Minibinder design against a Prevotellaceae DUF4304 domain-containing protein

Target: MDRKKIAVRVIKEELSGFGFSQNGKEWFLGSDEVVFVLALQKSSFDDCLYFNVGIYIYSLSMITRTPKERECHIRTRLEDLFVHQIGRTPPNLYYTDTDEDFEKSLRILLKQFLCPLLSPLTNISGLKELYRNNVFSKSLISREAREIISNLS

Starting binder: MSDDSTTVREDPLDGTLEAEVTYAGVTVEVTAHRDDSDADIDRHAELAFYALDDDAVAGLTKAQKRELVERAGAAAREALRERRRRERR

The two are predicted to dock like this:
């Protein structure tokens, strides 16, 4: 079975209750302040499938459409959002031998690790809290976004 | 004009390093944070390359795309190593 097809199905099933909208291989959840983007990327260099996260802050730029992950002000691999969790190790999708193990690992990553963060990931106040807790320590963050989310006011 | 180049800048706000690499007429900018590992920087180089417009990279072969990403990661890794050497006493 194609791991991309598995990933699309699992993302839809696990995130359907949160009000995500979808465009191609990108899923969006947002408010008037912030849009969270989950995107699938096939690697340019091998057959790996990557799960990318983008966070777009509307006060930094006015666009009239849903942003693509590559346009976001905070960008990272999905698994890098969980590197500082204490007492829990996120599953490693890279070392899954079978499609069944890949599916199980992805469901755990989405349900047990991502979904609890979705509320703070979709507003400025939440982003500030996550930043303070080092959730974005491995993320690419634009200068303007860092100025906003590092400010405790 | 297709001049290969590398420039490095330090962000005065927090000391984050930005390496700008041009190869085969295409420019990518890679960020190295203070605590990044080499693997983190290489991942950032891939993310930065992925953010480029499809039209900007359409003329590159797969080998050229790989070389651009590899050069960008190497520049950022070297910049962070140089900064760490300067900061040791």
């Amino acid at each position: 079975m194609d791991r991309k097809k598995i990933a699309v199905r699992v993302i839809k099933e696990e995130l359907s209750g949160f009000g995500f909208s979808q465009n191609g291989k990108e899923w969006f959840l947002g408010s008037d302040e912030v849009v969270f983007v989950l995107a699938l990327q096939k690697s340019s260099f091998d057959d790996c499938l990557y799960f990318n996260v983008g966070i777009y802050i509307y006060s930094l730029s006015m666009i009239t459409r849903t942003p693509k992950e590559r346009e976001c002000h905070i960008r990272t691999r999905l698994e890098d959002l969980f590197v500082h969790q204490i007492g829990r190790t996120p599953p490693n999708l890279y070392y899954t031998d079978t499609d069944e193990d890949f599916e199980k690992s992805l469901r755990i990553l989405l349900k047990q690790f991502l979904c609890p963060l979705l509320s703070p990931l979709t507003n400025i106040s939440g982003l500030k809290e996550l930043y303070r807790n080092n959730v974005f320590s491995k993320s690419l963050i634009s200068r303007e976004a860092r100025e906003i989310i590092s400010n405790l006011s | 004009m297709s001049d290969d180049s590398t420039t490095v800048r330090e962000d005065p706000l927090d000391g984050t390093l930005e390496a700008e690499v041009t190869y085969a007429g295409v420019t990518v900018e890679v960020t190295a944070h203070r605590d990044d590992s080499d693997a983190d920087i290489d991942r950032h180089a891939e993310l930065a390359f992925y953010a480029l417009d499809d039209d900007a990279v359409a003329g590159l072969t797969k080998a050229q795309k790989r070389e651009l990403v590899e050069r960008a990661g190497a520049a950022a890794r070297e910049a962070l190593r140089e900064r760490r050497r300067r900061e040791r006493r």

All structures and shifts in binding described here are computed predictions, not measurements.

Mutant 1. Binder change p.Asp11Ser is predicted to be neutral against the starting design, which remains the reference. Asp11, on the first strand, forms a salt bridge with target Arg143, whereas serine only grazes target Arg143 and Arg146. That bridge seems to contribute little.

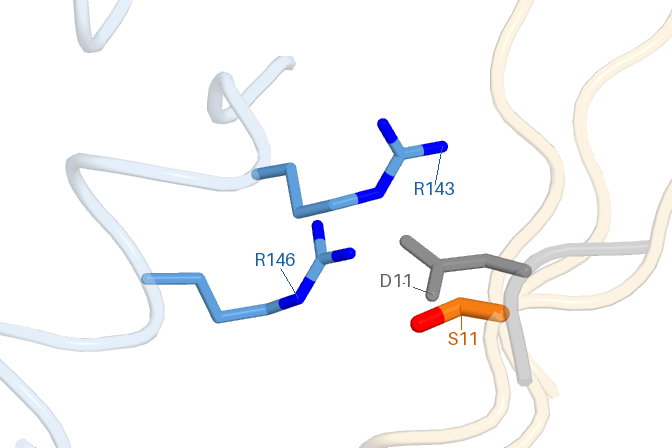
Binder p.Asp11Ser, with the old side chain in gray, the new one in orange, and target Arg143 and Arg146 in blue. In every panel, a dashed line is a polar contact in that particular model; the discussion ignores those that don't recur across predictions.

Mutant 2. With p.Tyr50Arg the design ranks lower and is dropped. Binder Tyr50, on the first helix, rests against target Gln41; the arginine mutant cannot be placed reliably. A flexible cation may be a poor substitute for a ring on this arginine-rich target surface.

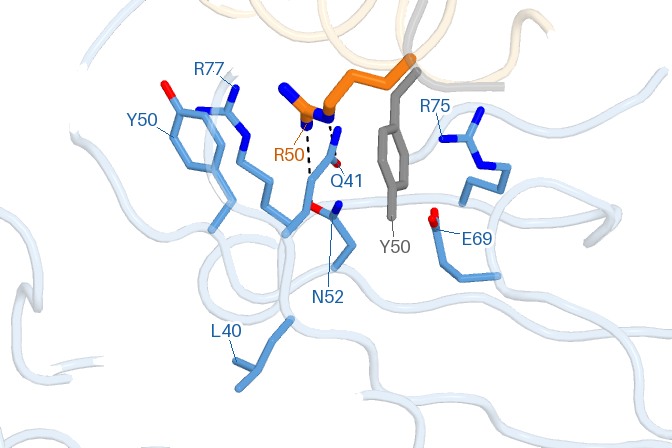
Binder p.Tyr50Arg with target residues including Gln41, Glu69, Arg75 and Arg77.

Mutant 3. The pair p.Asp36Asn/p.Asp42Glu is predicted to strengthen binding greatly and becomes the reference. Loop residue Asp36 has no lasting target contact, but Asn36 hydrogen-bonds to the backbone of target Ser137. Position 42, on the first helix, makes no stable contact in either form. Elsewhere, binder Thr16 now meets target Arg146, and binder Tyr50 gains packing and a backbone hydrogen bond with target Arg70. Unlike a carboxylate, an amide can donate a hydrogen bond, making Asn36 the likelier contributor, though neither change is tested alone.

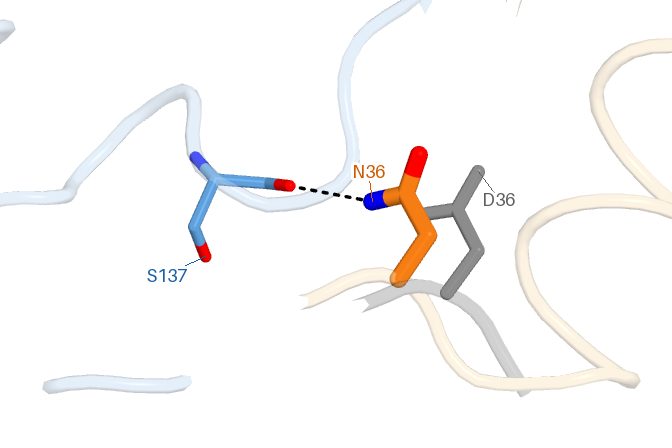
Binder p.Asp36Asn with target Ser137.

Mutant 4. The change p.Lys62Tyr ranks level with the reference and is not kept. Both residues, on the third helix, lie against target Phe45 and hydrogen-bond to its backbone, which may explain the tolerance. A new salt bridge from binder Glu18 to target Arg146 brings no evident advantage.

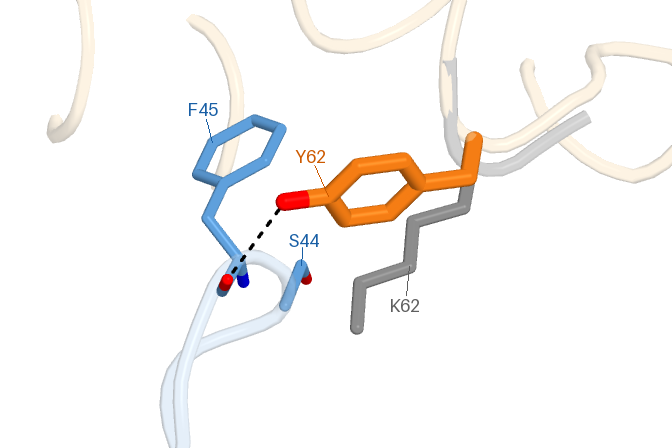
Binder p.Lys62Tyr with target Ser44 and Phe45.

Mutant 5. With p.Leu47Thr the modelled interface deteriorates sharply, so leucine stays. On the first helix, Leu47 nestles against target Arg75 and Thr76 and makes a backbone hydrogen bond to Arg75. The mutant has no dependable bound arrangement. Threonine is shorter, more polar and less suited to helices, so it probably cannot reproduce this packing.

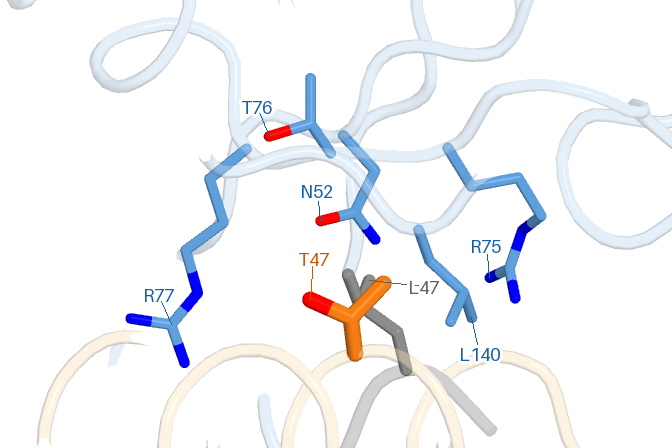
Binder p.Leu47Thr with target Asn52, Arg75, Thr76, Arg77 and Leu140.

Mutant 6. Tried on the current reference, p.Asp11Ser ranks higher and is adopted. Packing and a salt bridge with target Arg143 give way to a hydrogen bond, and binder Ala51 gains contact with target Arg70. However, binder Asp14 and Thr16 lose their polar bonds to target Arg146, and Asp14 approaches the like charge of target Glu147. These contacts do not clearly explain the gain, but comparison with mutant 1 suggests that a change's effect depends on its background.

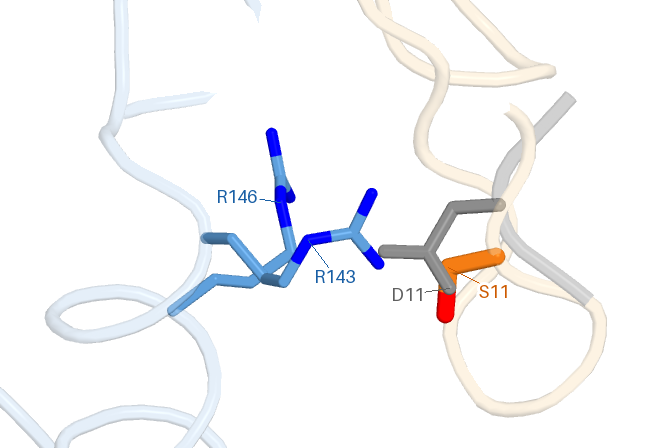
Binder p.Asp11Ser with target Arg143 and Arg146.

Mutant 7. The change p.Phe49Tyr is predicted to be neutral, and the reference stands. Phe49, on the first helix, has no persistent target contact, and tyrosine merely brushes target Ser44 and Phe45. Binder Leu52 gains a backbone hydrogen bond to target Arg70, and binder Lys65 settles against target Phe45, with no apparent benefit.

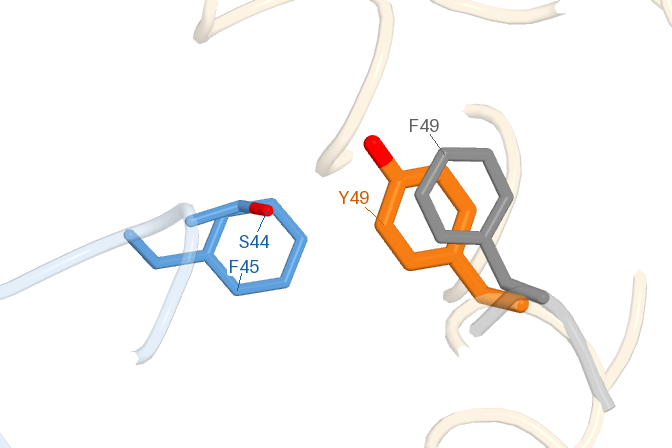
Binder p.Phe49Tyr with target Ser44 and Phe45.

Mutant 8. Together, p.His44Asp/p.Lys65Arg are predicted to weaken binding greatly and are discarded. His44, on the first helix, hydrogen-bonds to the backbone of target Lys138 and Ser139 and leans on Ser139 and Leu140. Binder Lys65, on the third helix, only skims target Phe45. The mutant's placement is uncertain. A short, charged aspartate beside target Leu140 is the more plausible culprit, but the changes are not separated.

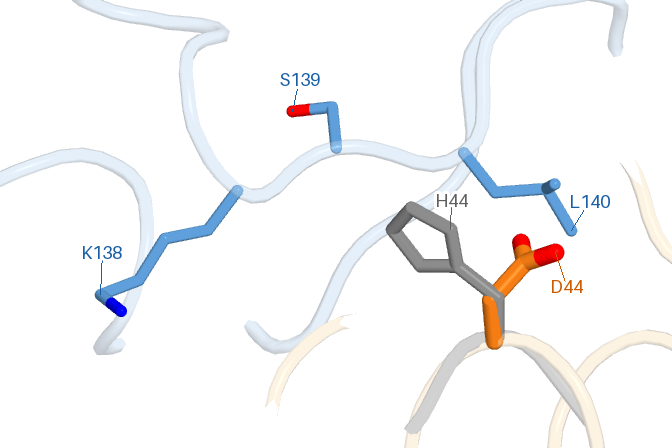
Binder p.His44Asp, laid onto the reference pose, with target Lys138, Ser139 and Leu140.

Mutant 9. The p.Arg43Tyr mutant ranks far lower and is set aside. Arg43, on the first helix, pairs with target Asp80 and lies against target Arg77 despite their shared charge. No reliable complex emerges with tyrosine, whose rigid, uncharged ring may fit this charged patch poorly.

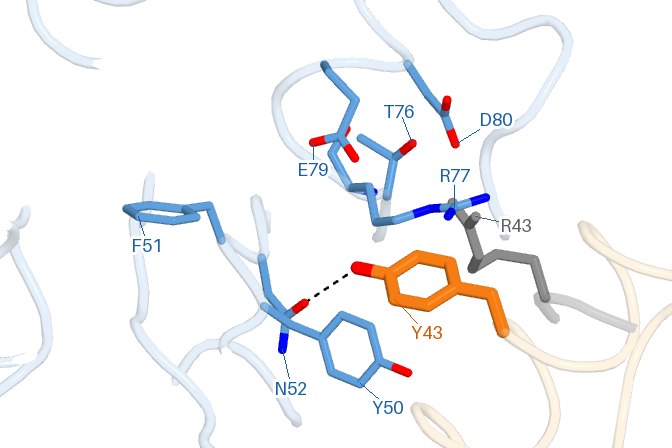
Binder p.Arg43Tyr with target residues including Arg77, Glu79 and Asp80.

Mutant 10. The combination p.Asp40Trp/p.Asp54Glu is predicted to be strongly deleterious and is rejected. Asp40, on the first helix, has packing and a salt bridge with target Lys138; Asp54, on the second, bridges to target Arg70. The mutant cannot be positioned with confidence. Tryptophan removes a charge and adds bulk, so it is more suspect than the conservative glutamate, although either could contribute.

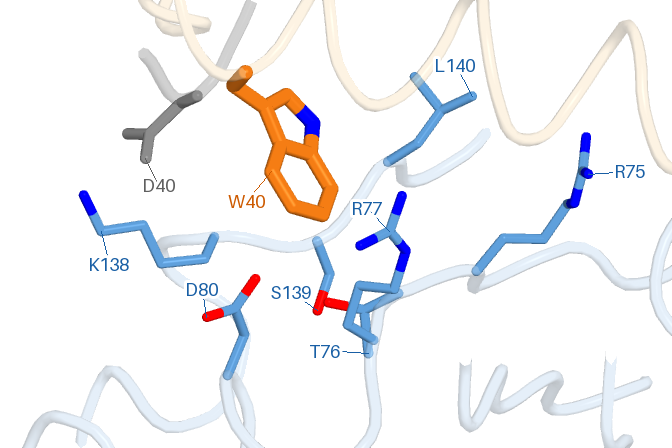
Binder p.Asp40Trp with target residues including Arg77, Asp80 and Lys138.

Mutant 11. With p.Glu18Arg/p.His33Gln/p.Leu47Val/p.Tyr50His the modelled interface deteriorates severely, and nothing is kept. In the reference, Glu18 on the second strand bridges to target Arg143, and loop residue His33 touches target Arg146. Binder Leu47 covers target Arg75, Thr76 and Leu140, while binder Tyr50 engages target Gln41 and Arg70. The mutant's contacts are unresolved. Charge reversal beside an arginine and smaller packing residues could each do harm.

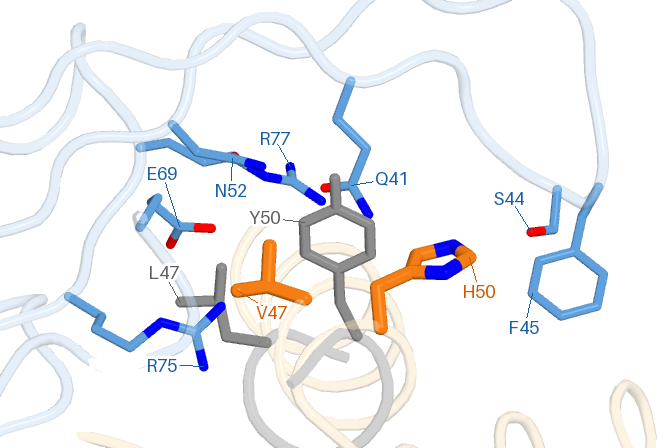
Binder p.Leu47Val/p.Tyr50His with target residues including Gln41, Asn52 and Arg75.

Mutant 12. The set p.Thr16Phe/p.Thr31Ser/p.Asn36Ala/p.Ala51Val ranks far lower, leaving the reference in place. Binder Thr16 rests on target Arg146, Thr31 on the third strand grazes target Leu140 and Ile141, Asn36 bonds to target Ser137, and Ala51 meets target Arg70. No trustworthy pose is found. Alanine cannot supply the amide hydrogen bond of Asn36, and the larger residues may crowd the interface, but no single cause is isolated.

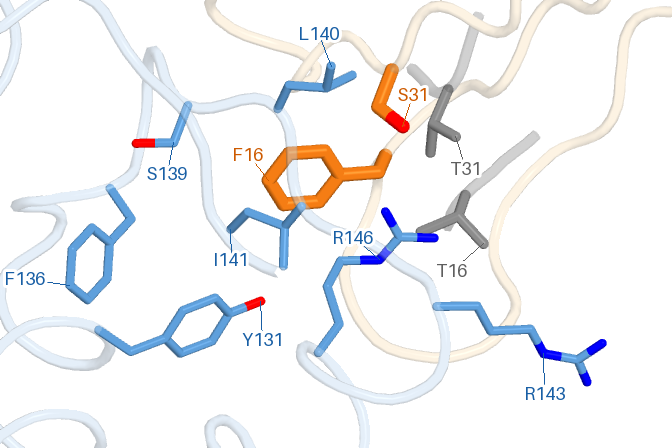
Binder p.Thr16Phe/p.Thr31Ser with target residues including Leu140, Ile141 and Arg146.

Mutant 13. The pair p.Arg9Ile/p.Arg43Gln leaves predicted binding essentially unchanged and is not carried forward. On the first strand, Ile9 removes a positive charge near target Arg143 but makes no stable contact. Gln43 still lies against target Arg77 and replaces the salt bridge to target Asp80 with a hydrogen bond. Position 43 may need a flexible polar residue more than a charge, unless the changes offset each other.

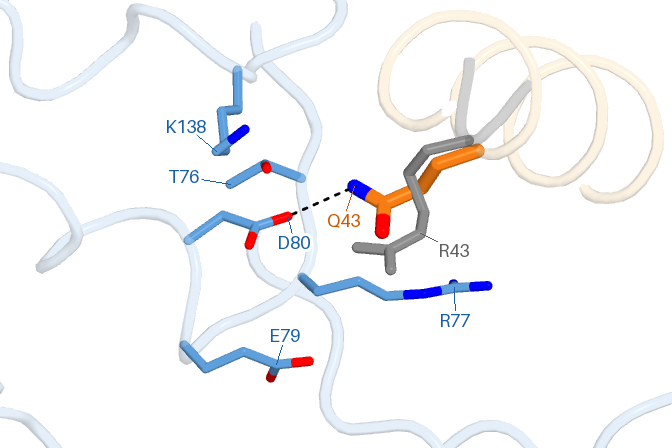
Binder p.Arg43Gln with target Thr76, Arg77, Glu79, Asp80 and Lys138.

Mutant 14. The change p.His44Asn is predicted to weaken binding, so histidine stays. Asparagine keeps the hydrogen bond to the target Lys138 backbone and the contact with target Leu140, but loses both bonding and packing with target Ser139. The smaller side chain probably covers this loop less well, and a restored bridge from binder Asp14 to target Arg146 does not compensate.

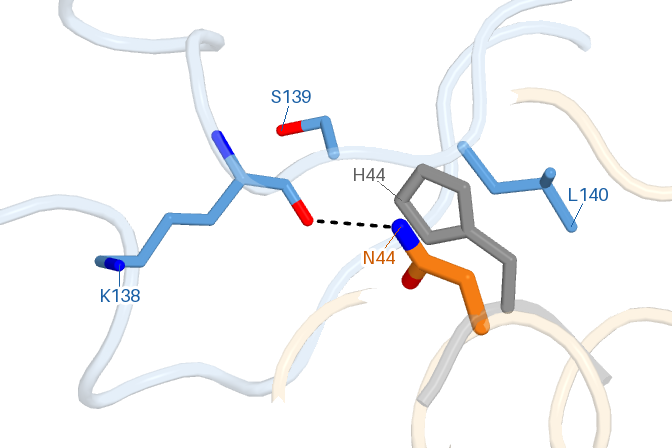
Binder p.His44Asn with target Lys138, Ser139 and Leu140.

Mutant 15. With p.Leu52Phe the design ranks far lower and is dropped. Both residues at this loop position make only glancing contact with target Arg70, so local contacts do not explain the fall. Binder Leu47 loses its packing with target Leu140, and binder His33 with target Arg146, hinting at an indirect shift.

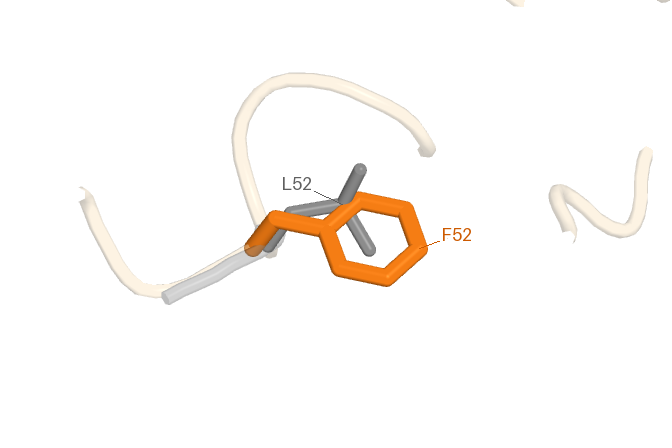
Binder p.Leu52Phe, with no target residue close enough to be drawn.

Mutant 16. The pair p.Asp40Tyr/p.Ala51Gln is predicted to be highly deleterious and is discarded. In the reference, Asp40 pairs with target Lys138, and Ala51, on the first helix, sits against target Arg70; the mutant has no well-defined pose. As in mutants 10 and 12, an aromatic at 40 or a larger residue at 51 may be responsible, but neither is tested alone.

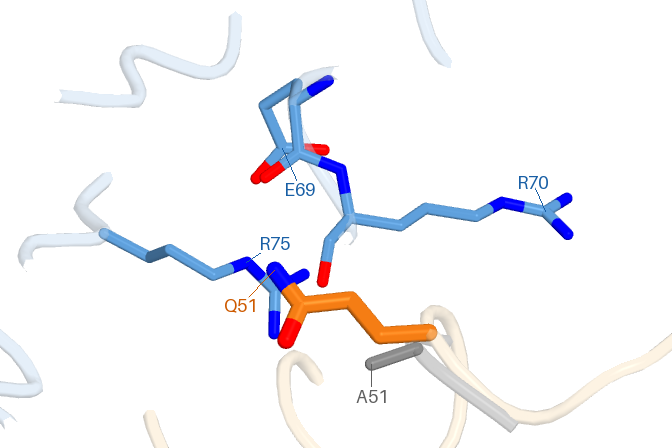
Binder p.Ala51Gln, laid onto the reference pose, with target Glu69, Arg70 and Arg75.

Mutant 17. With p.Leu13Asp/p.Thr16Ile/p.His44Met/p.Phe49Tyr the modelled interface improves, giving a new reference. Loop position 13 has no lasting contact before or after, and Ile16 rests on target Arg146 as threonine does. Met44 gives up histidine's hydrogen bonds but extends its packing along target Lys138, Ser139 and Leu140. Tyr49, neutral alone in mutant 7, now lies against target Phe45. Binder Asp14 and Glu18 gain salt bridges to target Arg146, and binder Thr31 reaches target Leu140. Broader packing and better charge pairing plausibly account for the gain, which belongs to the set as a whole.

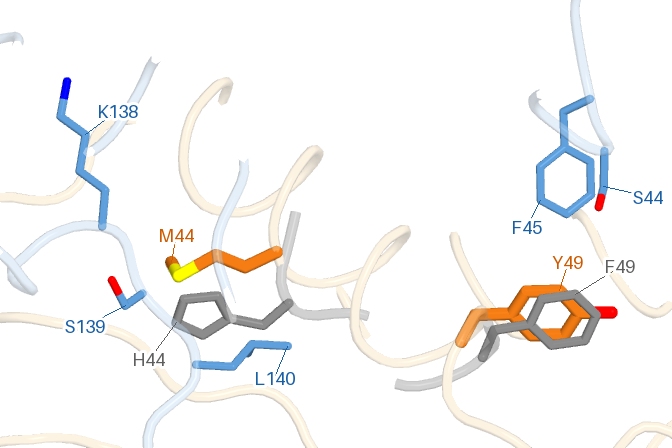
Binder p.His44Met/p.Phe49Tyr with target Ser44, Phe45, Lys138, Ser139 and Leu140.

Mutant 17 is the best design overall and ranks far higher than the start, with a confidently predicted interface. It carries p.Asp11Ser/p.Leu13Asp/p.Thr16Ile/p.Asp36Asn/p.Asp42Glu/p.His44Met/p.Phe49Tyr.

Final binder: MSDDSTTVRESPDDGILEAEVTYAGVTVEVTAHRDNSDADIERMAELAYYALDDDAVAGLTKAQKRELVERAGAAAREALRERRRRERR

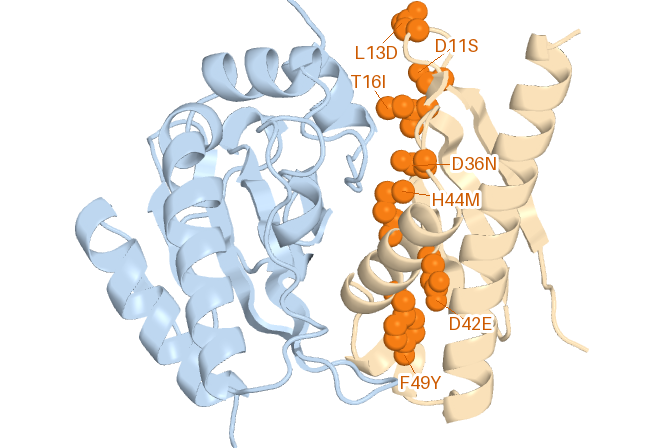
The final complex, with the target in pale blue, the binder in pale orange, and side chains that differ from the start as orange spheres.

The predictions favor an interface built on the binder's first helix. Leucine at 47 covers target Arg75, Thr76 and Leu140, and tyrosine at 50 spans target Gln41 and Arg70. Position 44 suits histidine or methionine, large enough to cover the target loop from Lys138 to Leu140, while 43 accepts arginine or glutamine facing target Asp80. Binder Tyr49 and the third helix pack around target Phe45.

Around this core, the favored designs have an amide at 36 for the target Ser137 backbone and acids opposite the target's cations: Asp40 for Lys138, Glu46 for Arg77, Asp54 for Arg70, and Asp14 and Glu18 for the Arg143 and Arg146 patch. In the binder, the predictions argue against threonine at 47, arginine at 50, tyrosine at 43, asparagine at 44 and phenylalanine at 52. Aspartate at 44, aromatics at 40, larger residues at 51 and charge reversal at 18 also look unfavorable, though that evidence comes only from combined changes.